Target, a bacterial cyclophilin TM1367-like domain-containing protein: MTKKQIMLDFGGLVLEAELFDTAIAKRFEAHLPYTVSLTQWGEELYGSVGIDLGEENPVPDIPAGGIAYSRRGNYVCIFFGQTPAWPVEHIGRIAGDQWERLVENPGLDAVTIR

Starting nanobody: AVQLQASGGGFVQPGGSLRLSCAASGFTFSRNVMGWFRQAPGKEREFVSYISGSGYITYYADSVKGRFTISRDNSKNTVYLQMNSLRAEDTATYYCAKIGWYDALYNDGGAVYWGQGTQVTVSS

In silico complex, binder last:
Amino acid sequence: MTKKQIMLDFGGLVLEAELFDTAIAKRFEAHLPYTVSLTQWGEELYGSVGIDLGEENPVPDIPAGGIAYSRRGNYVCIFFGQTPAWPVEHIGRIAGDQWERLVENPGLDAVTIR
Amino acid sequence: AVQLQASGGGFVQPGGSLRLSCAASGFTFSRNVMGWFRQAPGKEREFVSYISGSGYITYYADSVKGRFTISRDNSKNTVYLQMNSLRAEDTATYYCAKIGWYDALYNDGGAVYWGQGTQVTVSS
């Protein structure tokens, strides 16, 4: 019914975030917590969650701070400036402007989403 | 439509310098990885360098590391390649690119967009 509050824990950096009340976001929520190995591409971090959550309303653009799910690769994607390479499910966002801390912290290689 | 226009090539002696520019339009420039590739006659196109949208992340092929510097000016929608200590093996057509994803070099559904190239010739 309401948005779900979550934490993105990169180890020495923890960001507050929320999941939306969409079908894919609810499916993502149902399998919390995740531990995800990350790859960085520009101002984006992504990694496989190992679960096919389906596809409902992929969009071509995710604003900075947005959290997305890509059925292609079963990725969780964290955007902090980069534009998606293909349409993805917009499932949540990092609170306020906390995502700006990711821009100046390259090389994060894992996240616990809880 | 994505448009990329590379310029600044020319003839230069070994040890010389050139600065390439690439004007971009048709997409949100500051939110995209930009890069340079080059192709010498009879060879495959090869990666040279890329820069993240913010400019905080740069990466270079080993063959150019320490000699080439990529930069960008998001207010002008322009990416640059400063090439110093040029060598004969740097002779190639240089292409500016918008690179959508890490594996885009494998032509992953059109995730890489190329501009027209600019010729760099390094010769005595």
């Amino acid at each position: 019914m309401t948005k779900k509050q979550i934490m993105l824990d990169f180890g020495g950096l923890v960001l507050e975030a929320e999941l939306f009340d969409t079908a894919i976001a609810k499916r993502f929520e149902a399998h919390l917590p995740y531990t995800v190995s990350l790859t960085q591409w520009g101002e984006e971090l992504y990694g496989s969650v190992g679960i096919d959550l389906g596809e409902e309303n992929p969009v071509p653009d995710i604003p900075a701070g947005g959290i997305a799910y890509s059925r292609r690769g079963n990725y969780v994607c964290i955007f902090f400036g980069q534009t998606p390479a293909w349409p993805v499910e917009h499932i949540g966002r990092i609170a306020g402007d906390q995502w700006e801390r990711l821009v100046e912290n390259p090389g994060l290689d894992a996240v616990t989403i809880r | 439509a994505v448009q990329l226009q590379a310029s600044g090539g020319g003839f230069v002696q070994p040890g010389g310098s050139l600065r390439l520019s690439c004007a971009a339009s048709g997409f949100t420039f500051s939110r995209n990885v930009m890069g340079w590739f080059r192709q010498a006659p009879g060879k495959e196109r090869e990666f040279v360098s890329y820069i993240s949208g913010s400019g905080y992340i740069t990466y270079y092929a080993d063959s150019v590391k320490g000699r080439f510097t990529i930069s960008r000016d998001n207010s002008k929608n322009t990416v640059y390649l400063q090439m110093n200590s040029l060598r004969a093996e740097d002779t190639a057509t240089y292409y500016c690119a918008k690179i959508g994803w890490y594996d885009a070099l494998y032509n992953d559904g059109g995730a890489v967009y190329w501009g027209q190239g600019t010729q760099v010739t390094v010769s005595s």

The site centred on target W41, surrounded by binder V33, Y50, I99 and Y102. The nanobody's CDR1 loop reached target D61, I62, G81 and T83 through R31. CDR2 lay along target G42 and E43 and extended to V103, E104 and P106, while CDR3 set W101 among target Y46, Y75, A85 and W86.

All structures and binding effects described here were predicted by computation, not measured in experiments. Numbering is sequential along each chain and follows no antibody scheme. Mutations were always in the binder, and each variant was built on and compared with the reference, meaning the best design up to that point.

S52Q lengthened a CDR2 serine that rested against target G42 and hydrogen-bonded to target E43. The variant ranked far lower than the starting design. It had no reliable pose from which to read new contacts, but glutamine was probably too long for a space so close to the target backbone.

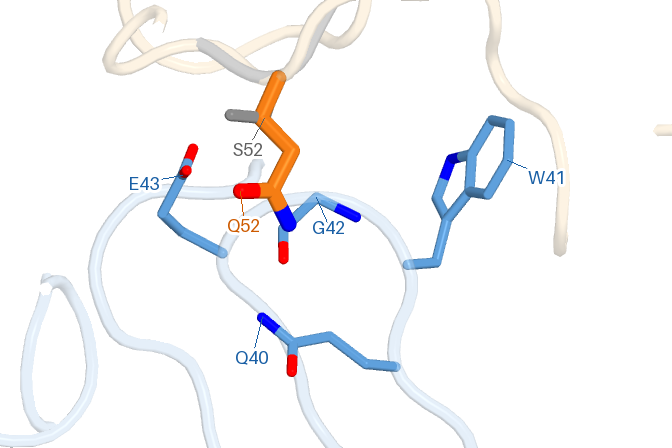
S52Q overlaid on the reference pose near target G42 and E43, with the old side chain gray, the new one orange and target residues blue. These views use one predicted model apiece and draw its polar contacts as dashes; the text follows the consensus of the predictions, so the two can differ.

N32H placed an imidazole ring in CDR1, where asparagine had only grazed target Q82 and T83. Predicted affinity decreased sharply, and the binder could not be placed with confidence. Such light contact hardly explained the loss, so the asparagine may have helped to shape its own loop.

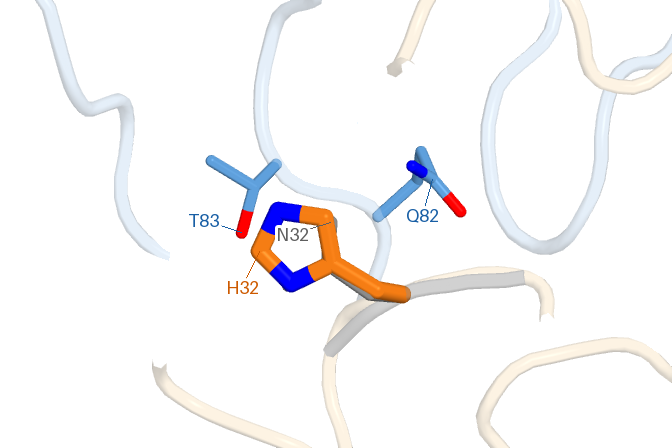
N32H superimposed on the reference pose, beside target Q82 and T83.

Y50M + S54V + I99M changed two residues that lay against target W41, along with a serine that hydrogen-bonded to target E43 through both side chain and backbone. The result was a large predicted loss, with no dependable pose. Valine lacked a hydroxyl for the carboxylate, and flexible methionines may have held the indole less firmly, but these effects could not be separated.

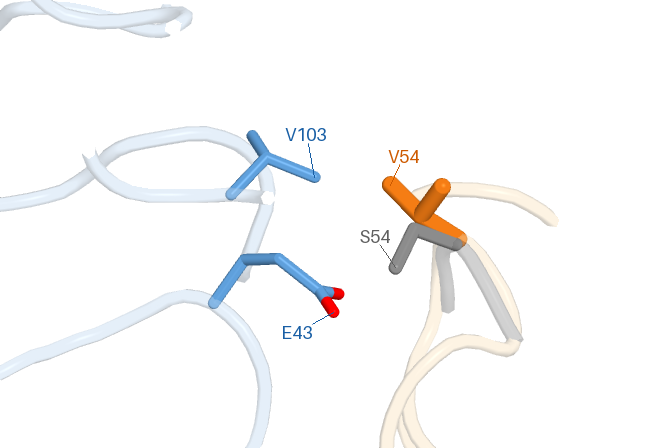
S54V overlaid on the reference pose, with target E43 and V103.

Y102P exchanged a CDR3 tyrosine in contact with target W41 for proline. The modelled interface improved, and this variant became the reference. P102 still touched target W41, while the neighbouring binder W101 gained contact with that residue and lost target Y75. Proline restricts backbone rotation, so it plausibly steadied the loop while still offering a nonpolar surface to the indole.

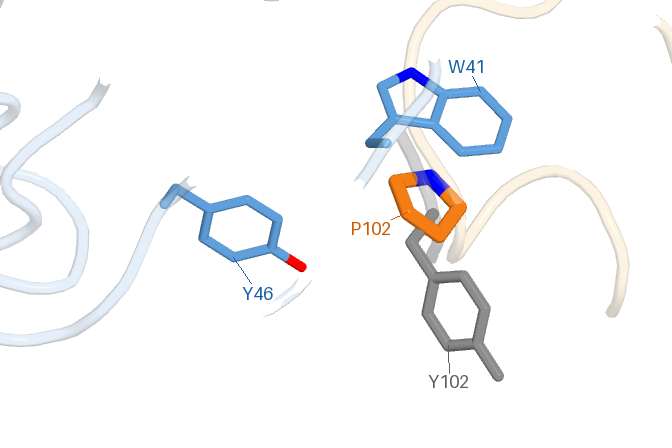
Y102P with target W41 and Y46.

Y50Q put a polar amide where a CDR2 aromatic ring had leaned on target W41. This was predicted to weaken binding greatly, and no convincing pose emerged. Glutamine was probably a poor substitute for the broad, flat surface that tyrosine presented to the tryptophan.

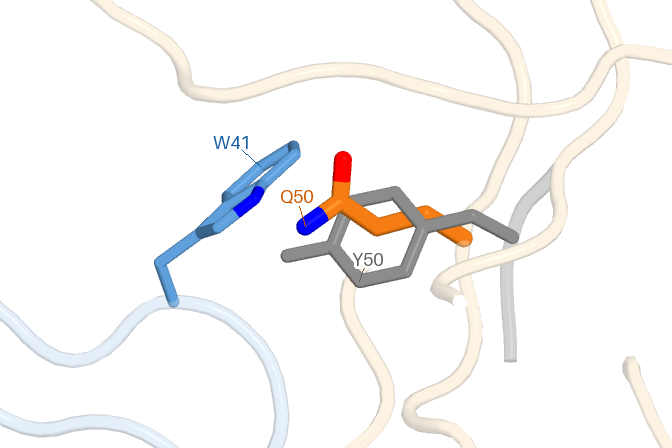
Y50Q beside target W41.

Y56R + W101Y + P102Y altered a tyrosine lying against target V103 and E104, the tryptophan touching target W41, Y46, A85 and W86, and the new proline on target W41. The combination ranked far lower, and its placement was uncertain. Undoing the favourable proline likely contributed, although the smaller ring at 101 or the charge at 56 could also have mattered.

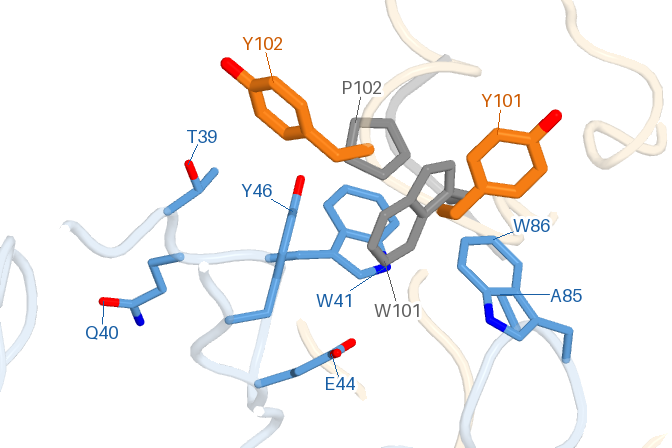
W101Y and P102Y among target W41, Y46, A85 and W86.

N32P introduced proline at the CDR1 asparagine that skimmed target Q82 and T83. The modelled interface deteriorated markedly. P32 brushed the same residues and target A85, but the binder shifted, and its R31 lost the salt bridge to target D61 and hydrogen bonds to the backbone of target I62 and G81. New contacts from binder G53 to target Q82 and binder I57 to target G42 evidently did not compensate. Here proline may have imposed an unsuitable loop shape.

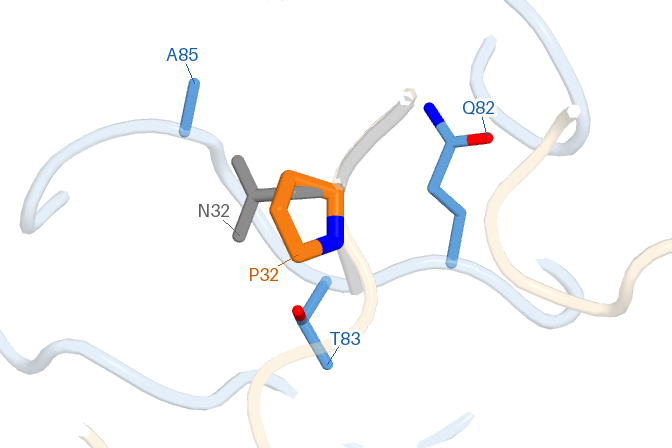
N32P near target Q82, T83 and A85, with the reference binder overlaid on the variant's pose.

G100P + W101H + A111L changed three CDR3 residues. The glycine backbone had hydrogen-bonded to target W41, the tryptophan had touched target W41, Y46, A85 and W86, and the alanine had no lasting contact. Predicted affinity increased, and all three mutations joined Y102P in the reference.

P100 kept the hydrogen bond and added contact with target A85, H101 retained only target A85 and W86, and L111 grazed target R72 and W86. Target W41 also gained a hydrogen bond to the backbone of binder I99 and contact with binder L105. A stiffer loop fitting more closely around that tryptophan was a plausible cause, though no single mutation could be credited.

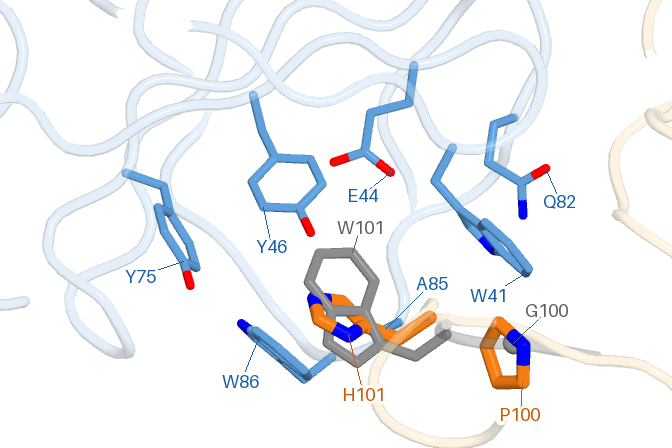
G100P and W101H with target W41, Y46, A85 and W86.

N32S shortened the asparagine, which in this reference hydrogen-bonded to target T83. A large predicted loss followed, leaving no trustworthy pose. Serine can also form hydrogen bonds, but it may have lacked the reach and geometry of the amide.

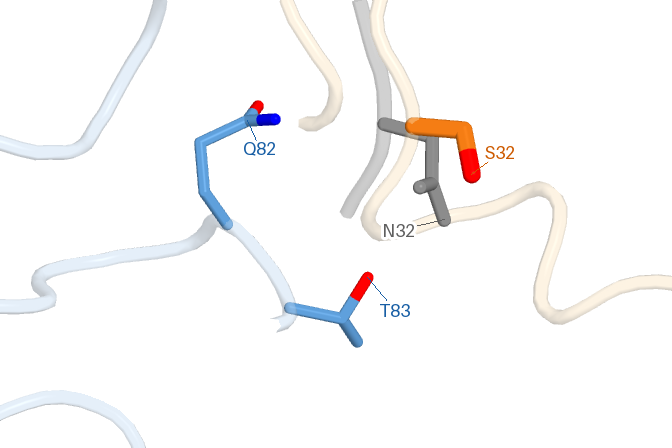
N32S next to target Q82 and T83.

R31K + Y50F + L105V made three conservative exchanges. The arginine had formed a salt bridge with target D61 and hydrogen bonds to the target backbone at I62, G81, Q82 and T83, while the other two residues touched target W41. Predicted affinity decreased steeply.

K31 bonded only through its backbone, to target Q82 and T83. F50 stayed on target W41, but V105 no longer reached it. Binder H101 picked up target W41 and Y46, and binder D103 hydrogen-bonded to target Y75, without making up the difference. Losing the guanidinium group, which can serve several acceptors at once, and shortening the leucine were both likely costs.

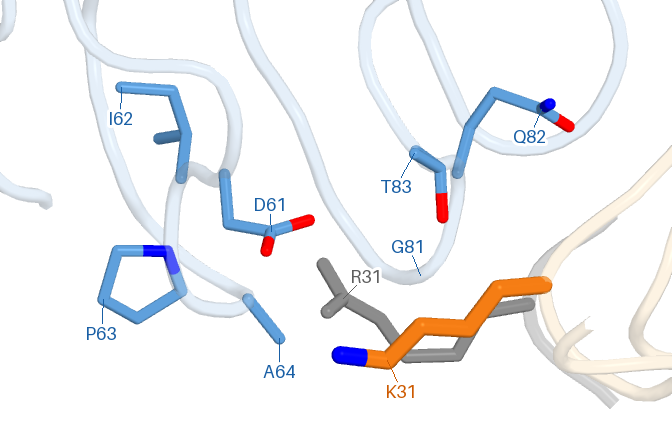
R31K with target D61, I62, G81, Q82 and T83.

S54G + Y56N + I99V trimmed three side chains, at positions that had contacted and hydrogen-bonded to target E43, E104 and W41, respectively. The variant ranked far below the reference and had no well-defined pose. Removing hydroxyl partners for the glutamates and nonpolar surface near the tryptophan may each have played a part.

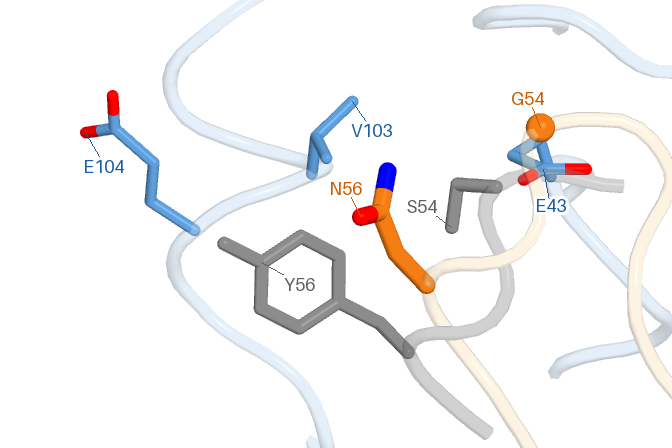
S54G and Y56N near target E43, V103 and E104.

I99V, on its own, took one carbon from the isoleucine lying against target W41. The modelled interface deteriorated severely. V99 still touched that tryptophan, but the backbone hydrogen bonds to it from binder positions 99 and 100 disappeared, as did its contact with binder L105. Binder P100 also left target A85, although H101 gained target W41 and Y46. The full isoleucine shape seemed to seat this whole stretch of CDR3.

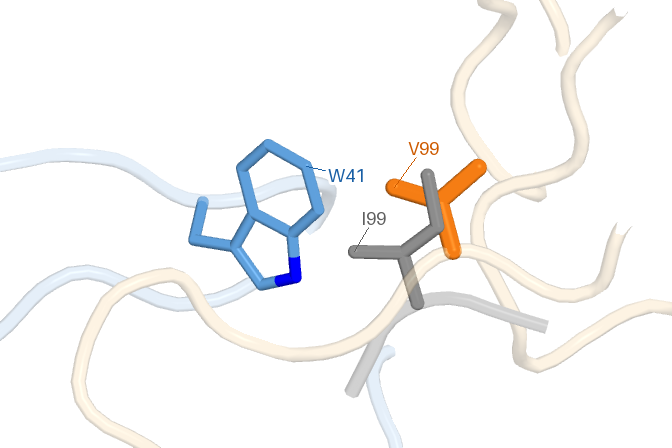
I99V beside target W41.

H101Y enlarged the ring that rested on target A85 and W86. The mutation was predicted to weaken binding. Y101 touched the same two residues, so the contacts did not explain the loss; perhaps the shape or hydroxyl of tyrosine suited the space less well.

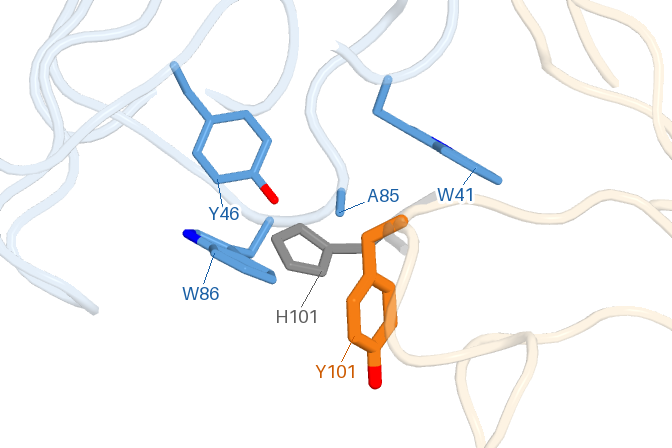
H101Y among target W41, Y46, A85 and W86.

S54L + Y56N + I57V reworked CDR2, where the serine had hydrogen-bonded to target E43, the tyrosine to target E104, and the isoleucine had touched target Q40 and P106. The predicted loss was large, and the binding geometry remained unresolved. Leucine, like valine and glycine before it, offered target E43 no hydroxyl, though position 54 had not been changed alone in any of these variants.

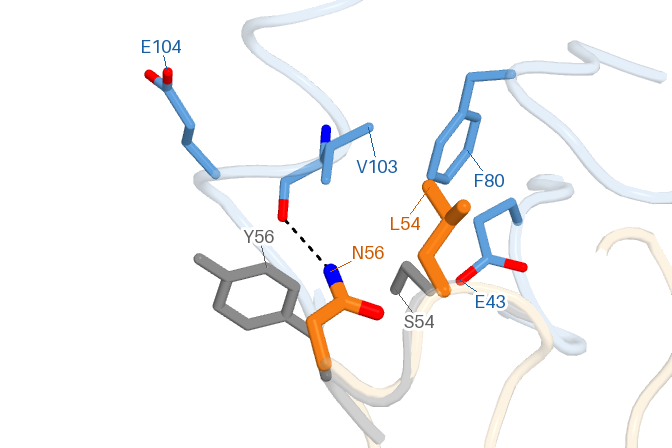
S54L and Y56N with target E43, F80, V103 and E104.

R31K + Y50F + G53Y changed the arginine bonded to target D61 and nearby backbone, the tyrosine on target W41, and a glycine whose backbone hydrogen-bonded to target E43. This variant ranked much lower, with no credible placement. Beyond the possible cost of lysine at 31, a bulky ring at 53 may have crowded a close approach to the target.

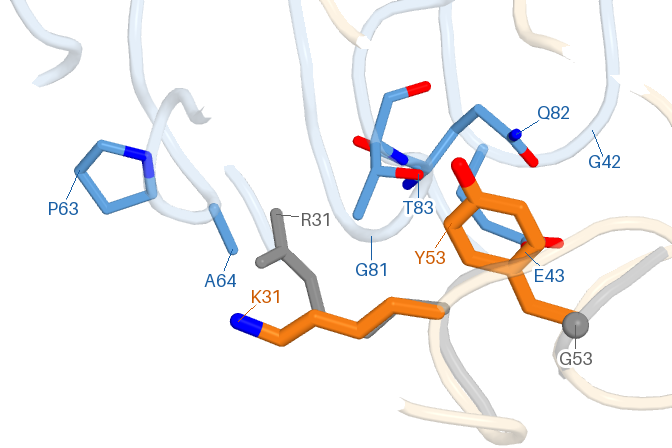
R31K and G53Y superimposed on the reference pose, near target G42, E43, G81, Q82 and T83.

A104S added a hydroxyl to a CDR3 alanine that had no persistent contact with the target. Predicted affinity decreased greatly, and the pose became uncertain. Contacts offered no explanation, though an effect on the conformation of CDR3 was possible.

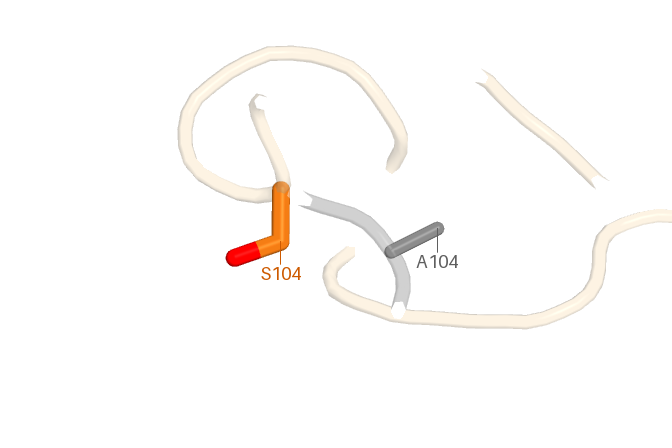
A104S, with no target residue near enough to be drawn.

N32Y brought a large aromatic ring to the position that hydrogen-bonded to target T83. It was predicted to weaken binding substantially, and no reliable pose was obtained. With histidine, proline and serine also disfavoured, the likely requirement was the particular size, polarity and backbone preference of asparagine.

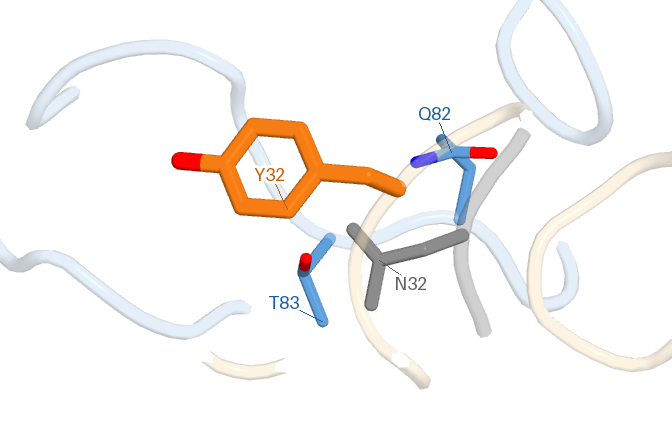
N32Y beside target Q82 and T83.

L111Y replaced the CDR3 leucine that lightly brushed target R72 and W86. The modelled interface deteriorated sharply. Y111 made no stable contact, and although binder H101 gained target W41 and Y46, binder R31 lost hydrogen bonds to the backbone of target I62, G81 and T83 while gaining one to target Q82. The larger ring may have acted indirectly, by altering how the loops sat.

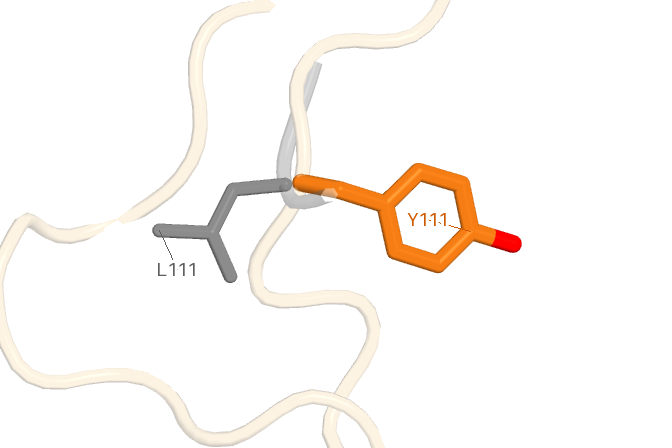
L111Y with the reference binder overlaid on the variant's pose and no target residue close enough to show.

H101W returned tryptophan to the position where histidine touched target A85 and W86. This gave a predicted gain, and the variant became the reference. W101 kept both contacts and extended to target Y46 and Y75, probably because the fused rings spanned this aromatic patch more fully. The earlier gain from G100P + W101H + A111L therefore seemed to have come from one or both of the other mutations, despite the histidine.

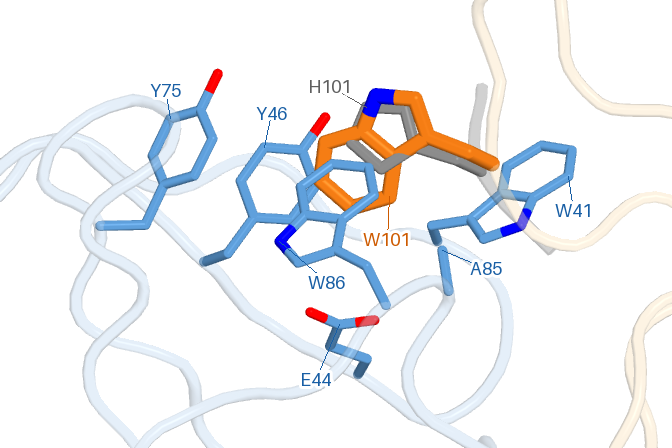
H101W among target Y46, Y75, A85 and W86.

That variant was the best overall. It differed from the starting nanobody by G100P + Y102P + A111L, ranked far higher than it, and had a confidently predicted interface.

Final nanobody: AVQLQASGGGFVQPGGSLRLSCAASGFTFSRNVMGWFRQAPGKEREFVSYISGSGYITYYADSVKGRFTISRDNSKNTVYLQMNSLRAEDTATYYCAKIPWPDALYNDGGLVYWGQGTQVTVSS

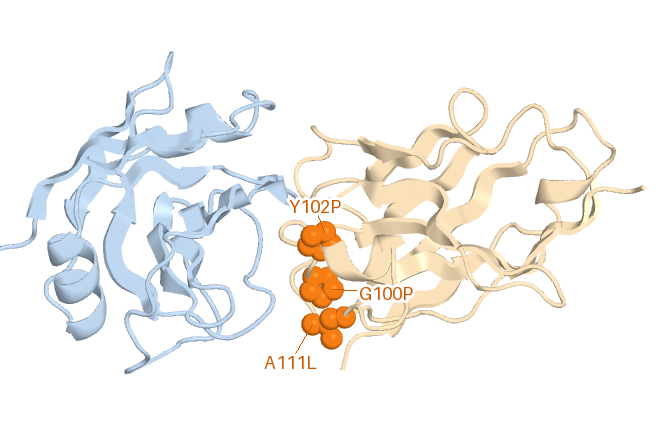
The whole final complex, with the target pale blue, the binder pale orange and side chains that differ from the start shown as orange spheres.

Taken together, the predictions favoured a binder that enclosed target W41 in nonpolar and aromatic side chains: V33, Y50, I99, P102 and L105, supported by backbone hydrogen bonds from positions 99 and 100. Isoleucine was strongly preferred to valine at 99, and tyrosine to glutamine at 50. Proline at 102 helped by itself, whereas P100 and L111 were introduced only together. The adjacent target patch of Y46, Y75, A85 and W86 was best served by tryptophan at 101, ahead of histidine and then tyrosine.

Around this core, the favoured contacts were largely polar. Binder R31 hydrogen-bonded to the target backbone at I62 and G81 to T83, although its salt bridge to target D61 was absent from the final model, and asparagine outranked every alternative tried at 32. Target E43 was met by the small binder residues S52, G53 and S54, with Y56 and I57 lying against target E104 and Q40. Of these CDR2 positions only 52 was changed alone, so the case for the others, as for R31, was less direct.

The predictions argued against adding bulk near target G42 and E43, trimming the side chains around target W41, and treating positions with little or no contact, such as binder 32, 104 and 111, as free to vary.